Fitting a nanobody to a RbsD/FucU domain protein

The site on this RbsD/FucU domain-containing protein from Salinibacterium posed a mixed chemical problem. Its helices and loops placed hydrophobic side chains beside charged groups and exposed backbone, so a binder had to cover the greasy surface without burying polar atoms unpaired. All structures and binding outcomes here were computed by a predictive model, and none was measured.

Target sequence: MISAPIIHPPILSALAAAGHKSTIMIADAHFAAATTAGRRATVAYLNFTEGTPLTSDVLATLMQMVPFERYTSMVTPDGFHSPVSAEVEALLGSDVPHDLLEREEFYDLIRGDDLILCIVTGDTRRFANVLVTVGVNTRSTVS

Starting nanobody: QVQLQESGGGLVQPGGSLRLSCAASGTDLSLNVVGWYRQAPGKERELVASINNFGRTYYAESVEGRFTISRDNVKNTLYLQMNSLKPEDTAMYYCRDWTRSSWGQGTQVTVSS

The predicted pose of the binder on its target:
């Protein structure tokens, strides 16, 4: 067993291949990943039971491996104040660019060639999806 | 084994200041997403502030401008500087490490005249 925050072989393979501007979809349990994710994407199912893992759990673990420079969410009928949105902002930081897209534009990114990985979580909350964009490693510039 | 130890709580008058500390062992806070939650009696635990492994921060709207989160990587310690304290800031304050799914035991902050 490797000594790393992530030991899932398909996820590790996709992360090792990720470059600047590659995208990763972290999907709630309702999302139809099998029929929506682009042809280049690895689809990884972590949804063993309801409520586990949460989108935020997966994001926090990915952040140990990969820097993210921006994130994208879909516009919701009730606006962007869902608890999942607050969780994602707390993890990535308030100054990380956040794009809100209409449903079709959001799905176009998921279908697109930049998507390298789609992780299906057990998160059953509505609109618990986030698309994260791989940045460059700048940890040494934090002071 | 991850251990998070909060300190620095206490009784303070409105408008006063406190600095909370969370000393960590068994984990390197500089590699993790870490933060502070609070829970007032009869209420759900709420996120107050966080700092991620790239140094980016988040603050709840109710505390923005008054509270400052910081991390000392040499001492492996997370801080919350709380200024201009209000009675509604009264709560048990908890340190959390999201990356390790770990909680501290809490430190009580009471803002009362």

Each variant was made from the incumbent, the best design up to that point, and compared with it. Numbering runs sequentially along each chain and follows no antibody scheme.

1. The first variant combined S50R and N53M in CDR2 with T99F in CDR3. Binder S50 and N53 had hydrogen-bonded to the backbone of target A90 and M63, respectively, while T99 lay against target Q64. The variant was superior by the score and became the incumbent. R50 kept the backbone bond and added packing on target A90, M53 traded its bond for contact with target M63 and Q64, and F99 spread over target A60, T61 and Q64. Binder W98 also gained contact with target S56 and D57, hydrogen-bonding to the latter, while binder V33 lost touch with target M63. Broader hydrophobic coverage of the helix probably helped, though no single substitution could be credited.

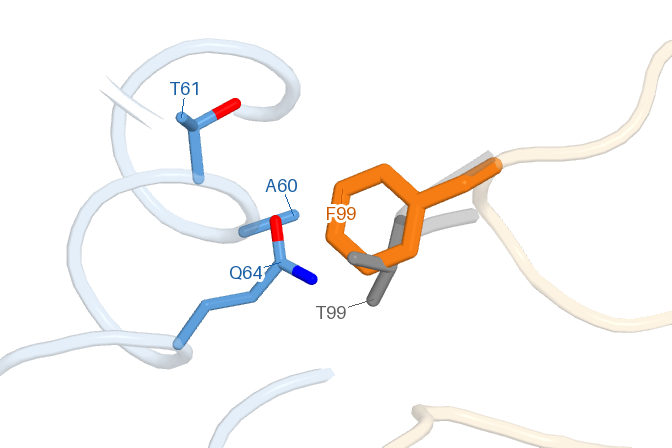
T99F beside target A60, T61 and Q64, with the old side chain gray, the new one orange and target residues blue. These views use one predicted model apiece and draw its polar contacts as dashes; the description keeps to bonds found in a majority of the models.

2. R56E reversed the charge of a CDR2 residue that formed a salt bridge with target D95 and rested on target V96. This was expected to hurt badly, and no reliable binding pose emerged. A carboxylate facing the aspartate would plausibly turn attraction into repulsion.

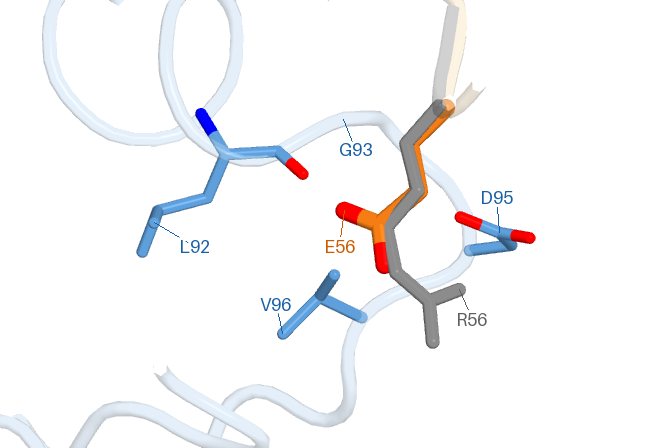
R56E overlaid on the earlier pose, near target D95 and V96.

3. L31S in CDR1 was joined by R50I and F54L in CDR2. Binder L31 had grazed target R139, R50 had bonded to the backbone of target A90, and F54 had lain against target P67 and R139. The result was far inferior by the score and could not be placed with confidence. Isoleucine offers no side-chain hydrogen bond, and leucine lacks the flat face that suits proline and arginine, so either loss might have mattered.

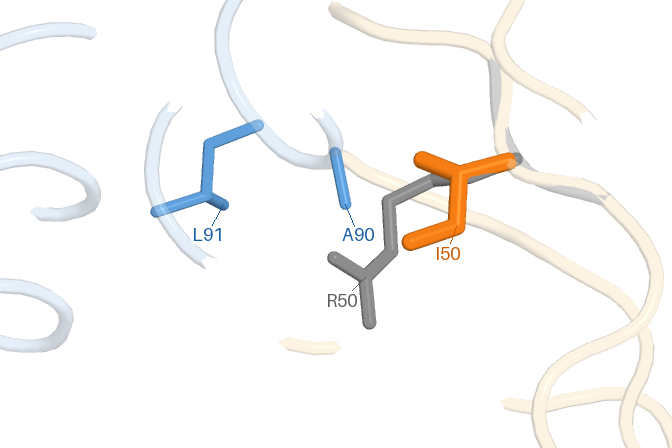
R50I overlaid on the earlier pose, beside target A90 and L91.

4. M53W, R56I and F99Y came together. Binder M53 had touched target M63 and Q64, R56 had paired with target D95, and F99 had covered target A60, T61 and Q64. By the score this variant was much inferior, with no dependable pose. Isoleucine could not keep the salt bridge, and the two larger side chains may have crowded the helix, but their effects were inseparable.

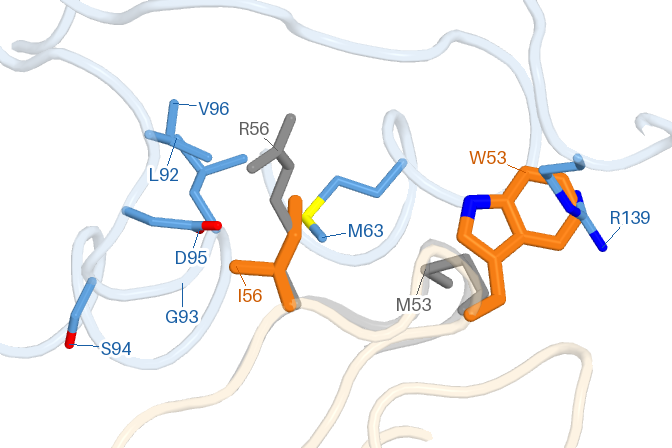
M53W and R56I on the earlier pose, with target M63, D95, V96 and R139.

5. S30G, M53E and F99Y altered a CDR1 serine with no steady target contact and the two binder residues packed against target Q64. The combination was expected to hurt severely, and the binding geometry became uncertain. Putting a charge against target M63 was one plausible cost, although the tyrosine hydroxyl or a more flexible CDR1 could also have contributed.

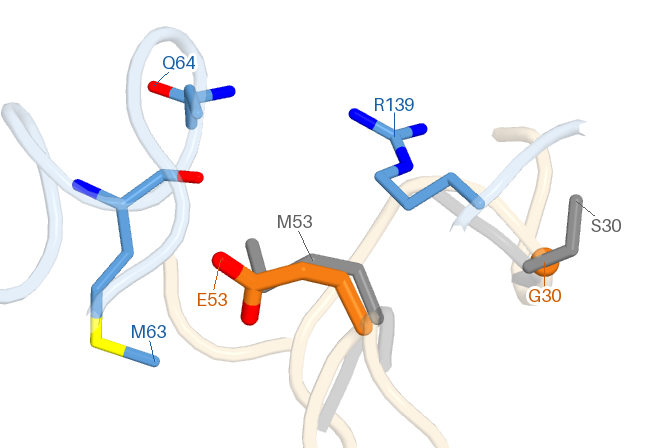
M53E and S30G on the earlier pose, with target M63, Q64 and R139.

6. R50Y put an aromatic ring in place of the arginine that leaned on target A90 and bonded to its backbone. It proved far inferior by the score and gave no trustworthy complex. Tyrosine can donate a hydrogen bond, but its rigid ring may have been unable to aim the hydroxyl without colliding with the helix.

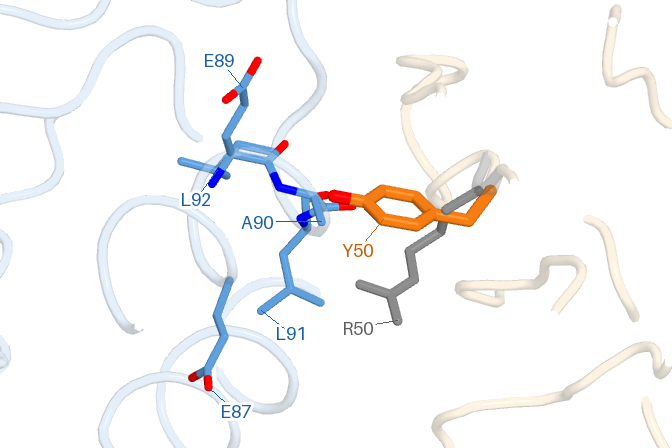
R50Y overlaid on the earlier pose, near target E89, A90 and L91.

7. R50P replaced the same arginine, the partner of target A90, with proline. This too was expected to hurt greatly, and no convincing pose was found. Proline has no hydrogen-bond donor, and it might also have distorted the binder strand leading into the CDR2 loop.

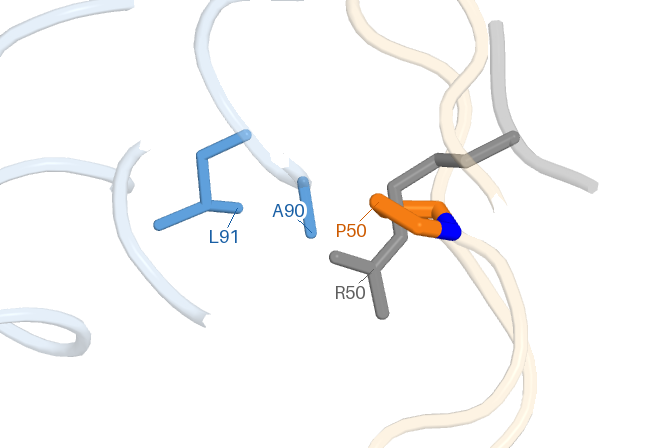
R50P beside target A90 and L91.

8. R50M, N52W and R56H changed three polar residues of CDR2. Binder N52 had touched target M63 and bonded to the backbone of target L91 and L92, while R50 and R56 engaged target A90 and D95. The score rated the variant far inferior, and its placement was unresolved. Several polar interactions were probably disrupted at once, with tryptophan also demanding much more room than asparagine.

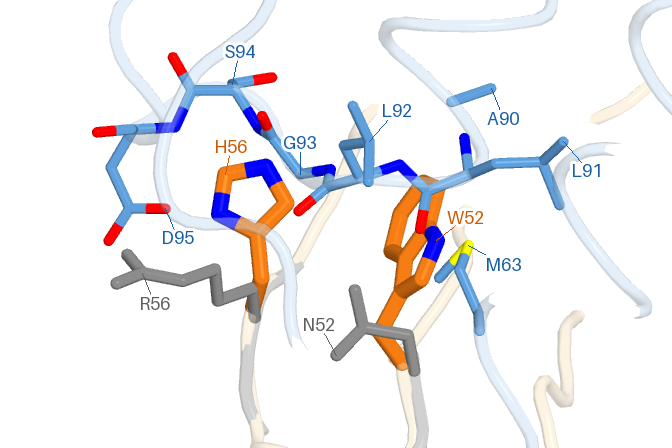
N52W and R56H on the earlier pose, with target M63, L91, L92 and D95.

9. Y58M exchanged the CDR2 ring lying on target E89 and A90 for a flexible thioether chain. The substitution was expected to hurt considerably and left no credible pose. Hydrophobic character alone was apparently insufficient, which suggested that the broad ring, or perhaps its hydroxyl, mattered against this helix.

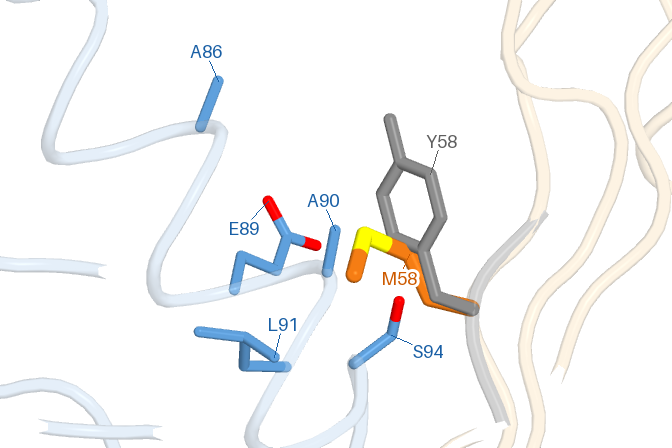
Y58M overlaid on the earlier pose, near target E89 and A90.

10. V33I added one methylene group to a CDR1 residue that touched target L91. The variant was far superior by the score and became the incumbent, carrying the three substitutions of variant 1 with it. I33 reached target A60 and M63 as well as L91, while binder W98 lost its packing and hydrogen bond with target D57. The extra carbon probably filled a hydrophobic gap between two helical segments while preserving valine's β-branched shape.

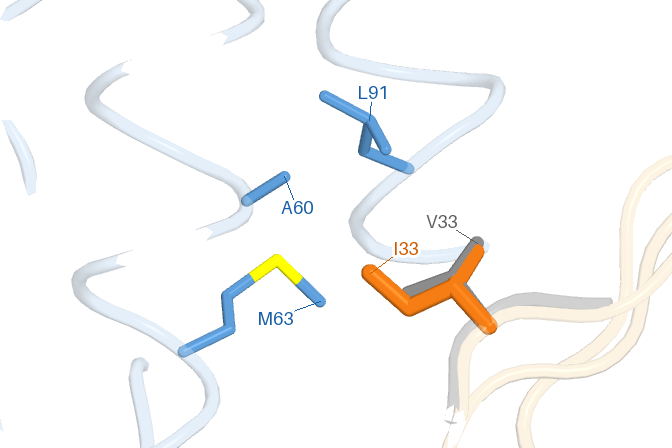
V33I among target A60, M63 and L91.

11. L31F, N52H and Y58E were introduced together. Binder L31 had brushed target R139, N52 had bonded to the backbone of target L91 and L92, and Y58 had covered target E89 and A90. They were expected to hurt substantially, and the complex could not be modelled with confidence. Histidine may have missed the hydrogen-bond geometry of the amide, and a glutamate beside target E89 invited repulsion.

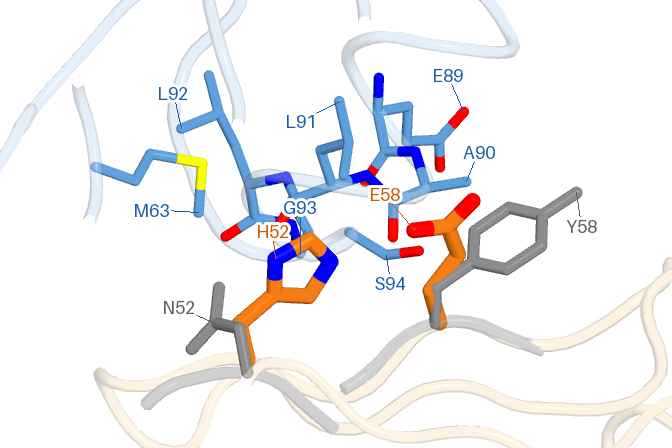
N52H and Y58E on the earlier pose, with target M63, E89, A90, L91 and L92.

12. R56V placed a short, neutral side chain where arginine had packed against target D95 and V96 and formed a salt bridge to the aspartate. It was much inferior by the score, without a reliable pose. Repulsion was therefore unlikely to be the whole story in variant 2, since both substitutions gave up arginine's positive charge and reach.

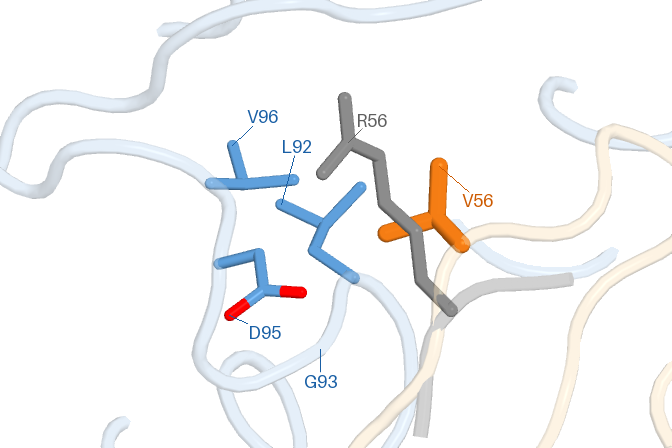
R56V near target L92, G93, D95 and V96.

13. R50S restored the starting serine where arginine had both touched target A90 and bonded to its backbone. The score was essentially unchanged, and the incumbent kept R50. Serine made the backbone bond without the packing, and binder W98 regained its hydrogen bond to target D57. The bond to target A90 thus seemed more important than arginine's charge or length, hinting that the gain in variant 1 owed more to its other substitutions.

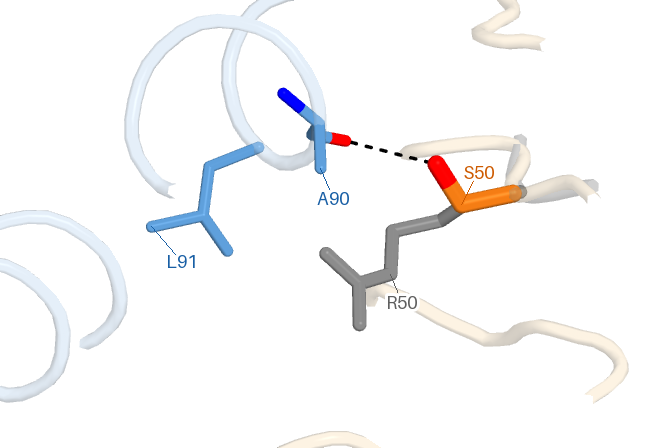
R50S beside target A90 and L91.

14. L31Y and I33L in CDR1 accompanied G55P in CDR2. Binder L31 had only skimmed target R139, I33 had contacted target A60, M63 and L91, and G55 had no consistent partner. This set was expected to hurt greatly. In a shifted pose, Y31 packed against target R139, but L33 retained only target A60 and P55 still made no steady contact. Binder R50 and R56 also lost their packing on target A90 and D95, respectively. Leucine's different branching may have fitted the gap poorly, or proline may have bent CDR2 and displaced the binder.

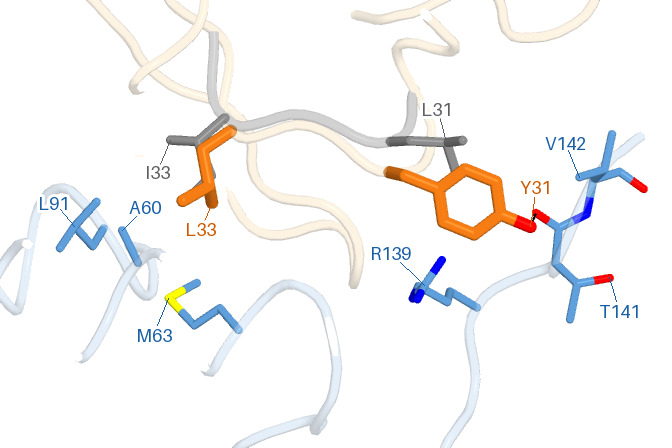
I33L and L31Y with target A60, M63, L91 and R139.

15. N52G removed the side chain that sat against target M63 and bonded to the backbone of target L91 and L92. By the score it was far inferior, and no dependable pose remained. This substitution isolated position 52, and it suggested that the small amide anchored CDR2 by satisfying backbone groups at the end of the target helix. Added loop flexibility may have compounded the loss.

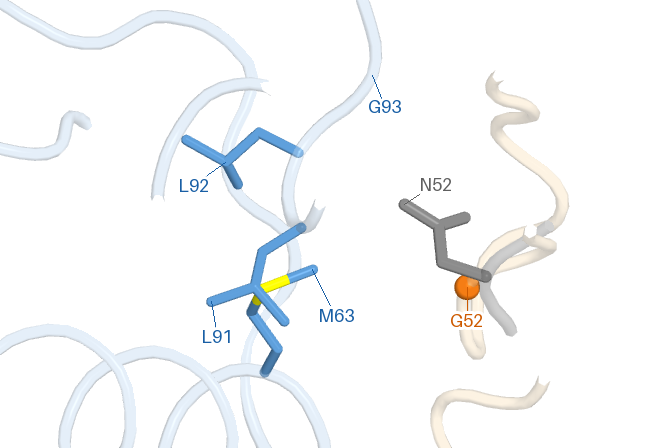
N52G near target M63, L91, L92 and G93.

16. R56G, T57I and F99L spanned CDR2 and CDR3. Binder R56 had engaged target D95 and V96, T57 had shared a backbone-to-backbone hydrogen bond with target S94, and F99 had rested on target A60 and Q64. The variant was inferior by the score, though it retained a pose. G56 only grazed target L92 and G93, whereas I57 kept the backbone bond and L99 kept both packing partners. Binder F54 gained contact with target M63, and binder W98 lost target S56. The missing salt bridge was a likely cost, yet a pose evidently could form without it. The contacts did not explain why this combination fared less badly than R56V.

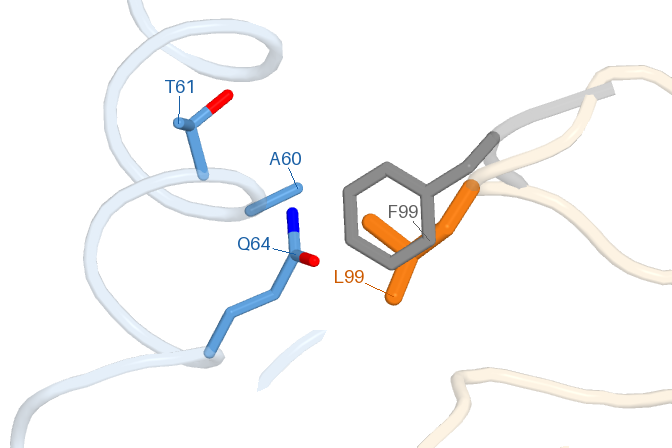
F99L beside target A60, T61 and Q64.

17. W98Y put a smaller aromatic in place of the CDR3 indole that lay across target S56, A60 and L91. It was expected to hurt badly, and the binder could not be confidently positioned. Tyrosine probably lacked the breadth to span both helical segments as tryptophan had.

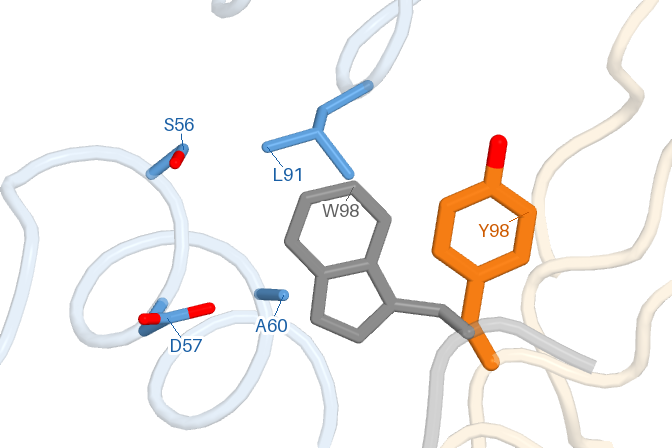
W98Y overlaid on the earlier pose, with target S56, D57, A60 and L91.

The best design overall was variant 10, carrying V33I, S50R, N53M and T99F. It was far superior to the starting nanobody by the score, and its interface was predicted with confidence.

Final nanobody: QVQLQESGGGLVQPGGSLRLSCAASGTDLSLNIVGWYRQAPGKERELVARINMFGRTYYAESVEGRFTISRDNVKNTLYLQMNSLKPEDTAMYYCRDWFRSSWGQGTQVTVSS

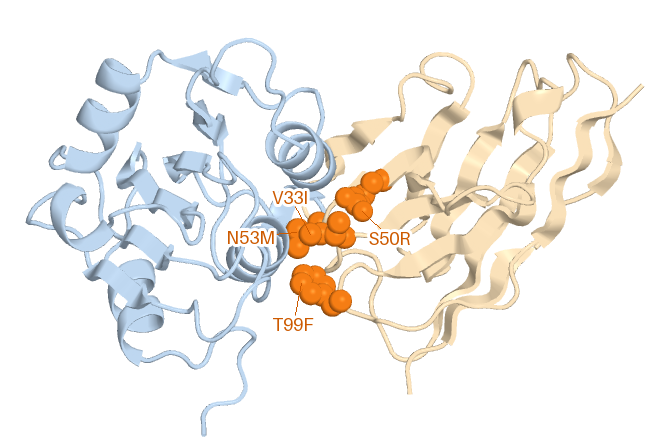
The whole final complex, with the target pale blue, the binder pale orange and the side chains that differ from the start as orange spheres.

The predictions favored a binder with closely fitted hydrophobic side chains over target A60, M63 and L91. Isoleucine at binder position 33 was the clearest gain, and tryptophan at 98 was much preferred to tyrosine. Binder M53 and F99 extended this cover to target Q64, and binder F54 met target P67 and R139, although none of these three was tested alone.

Around that patch, the predictions favored specific CDR2 partners: asparagine at 52 for the backbone of target L91 and L92, arginine at 56 for target D95, and tyrosine at 58 against target E89 and A90. Binder position 50 accepted either serine or arginine as a donor to the backbone of target A90, while position 57 met target S94 through its own backbone. The changes to avoid, as modelled, were tyrosine or proline at 50, loss of the amide at 52, an acidic or short neutral residue at 56, and trading the rings at 58 and 98 for smaller side chains.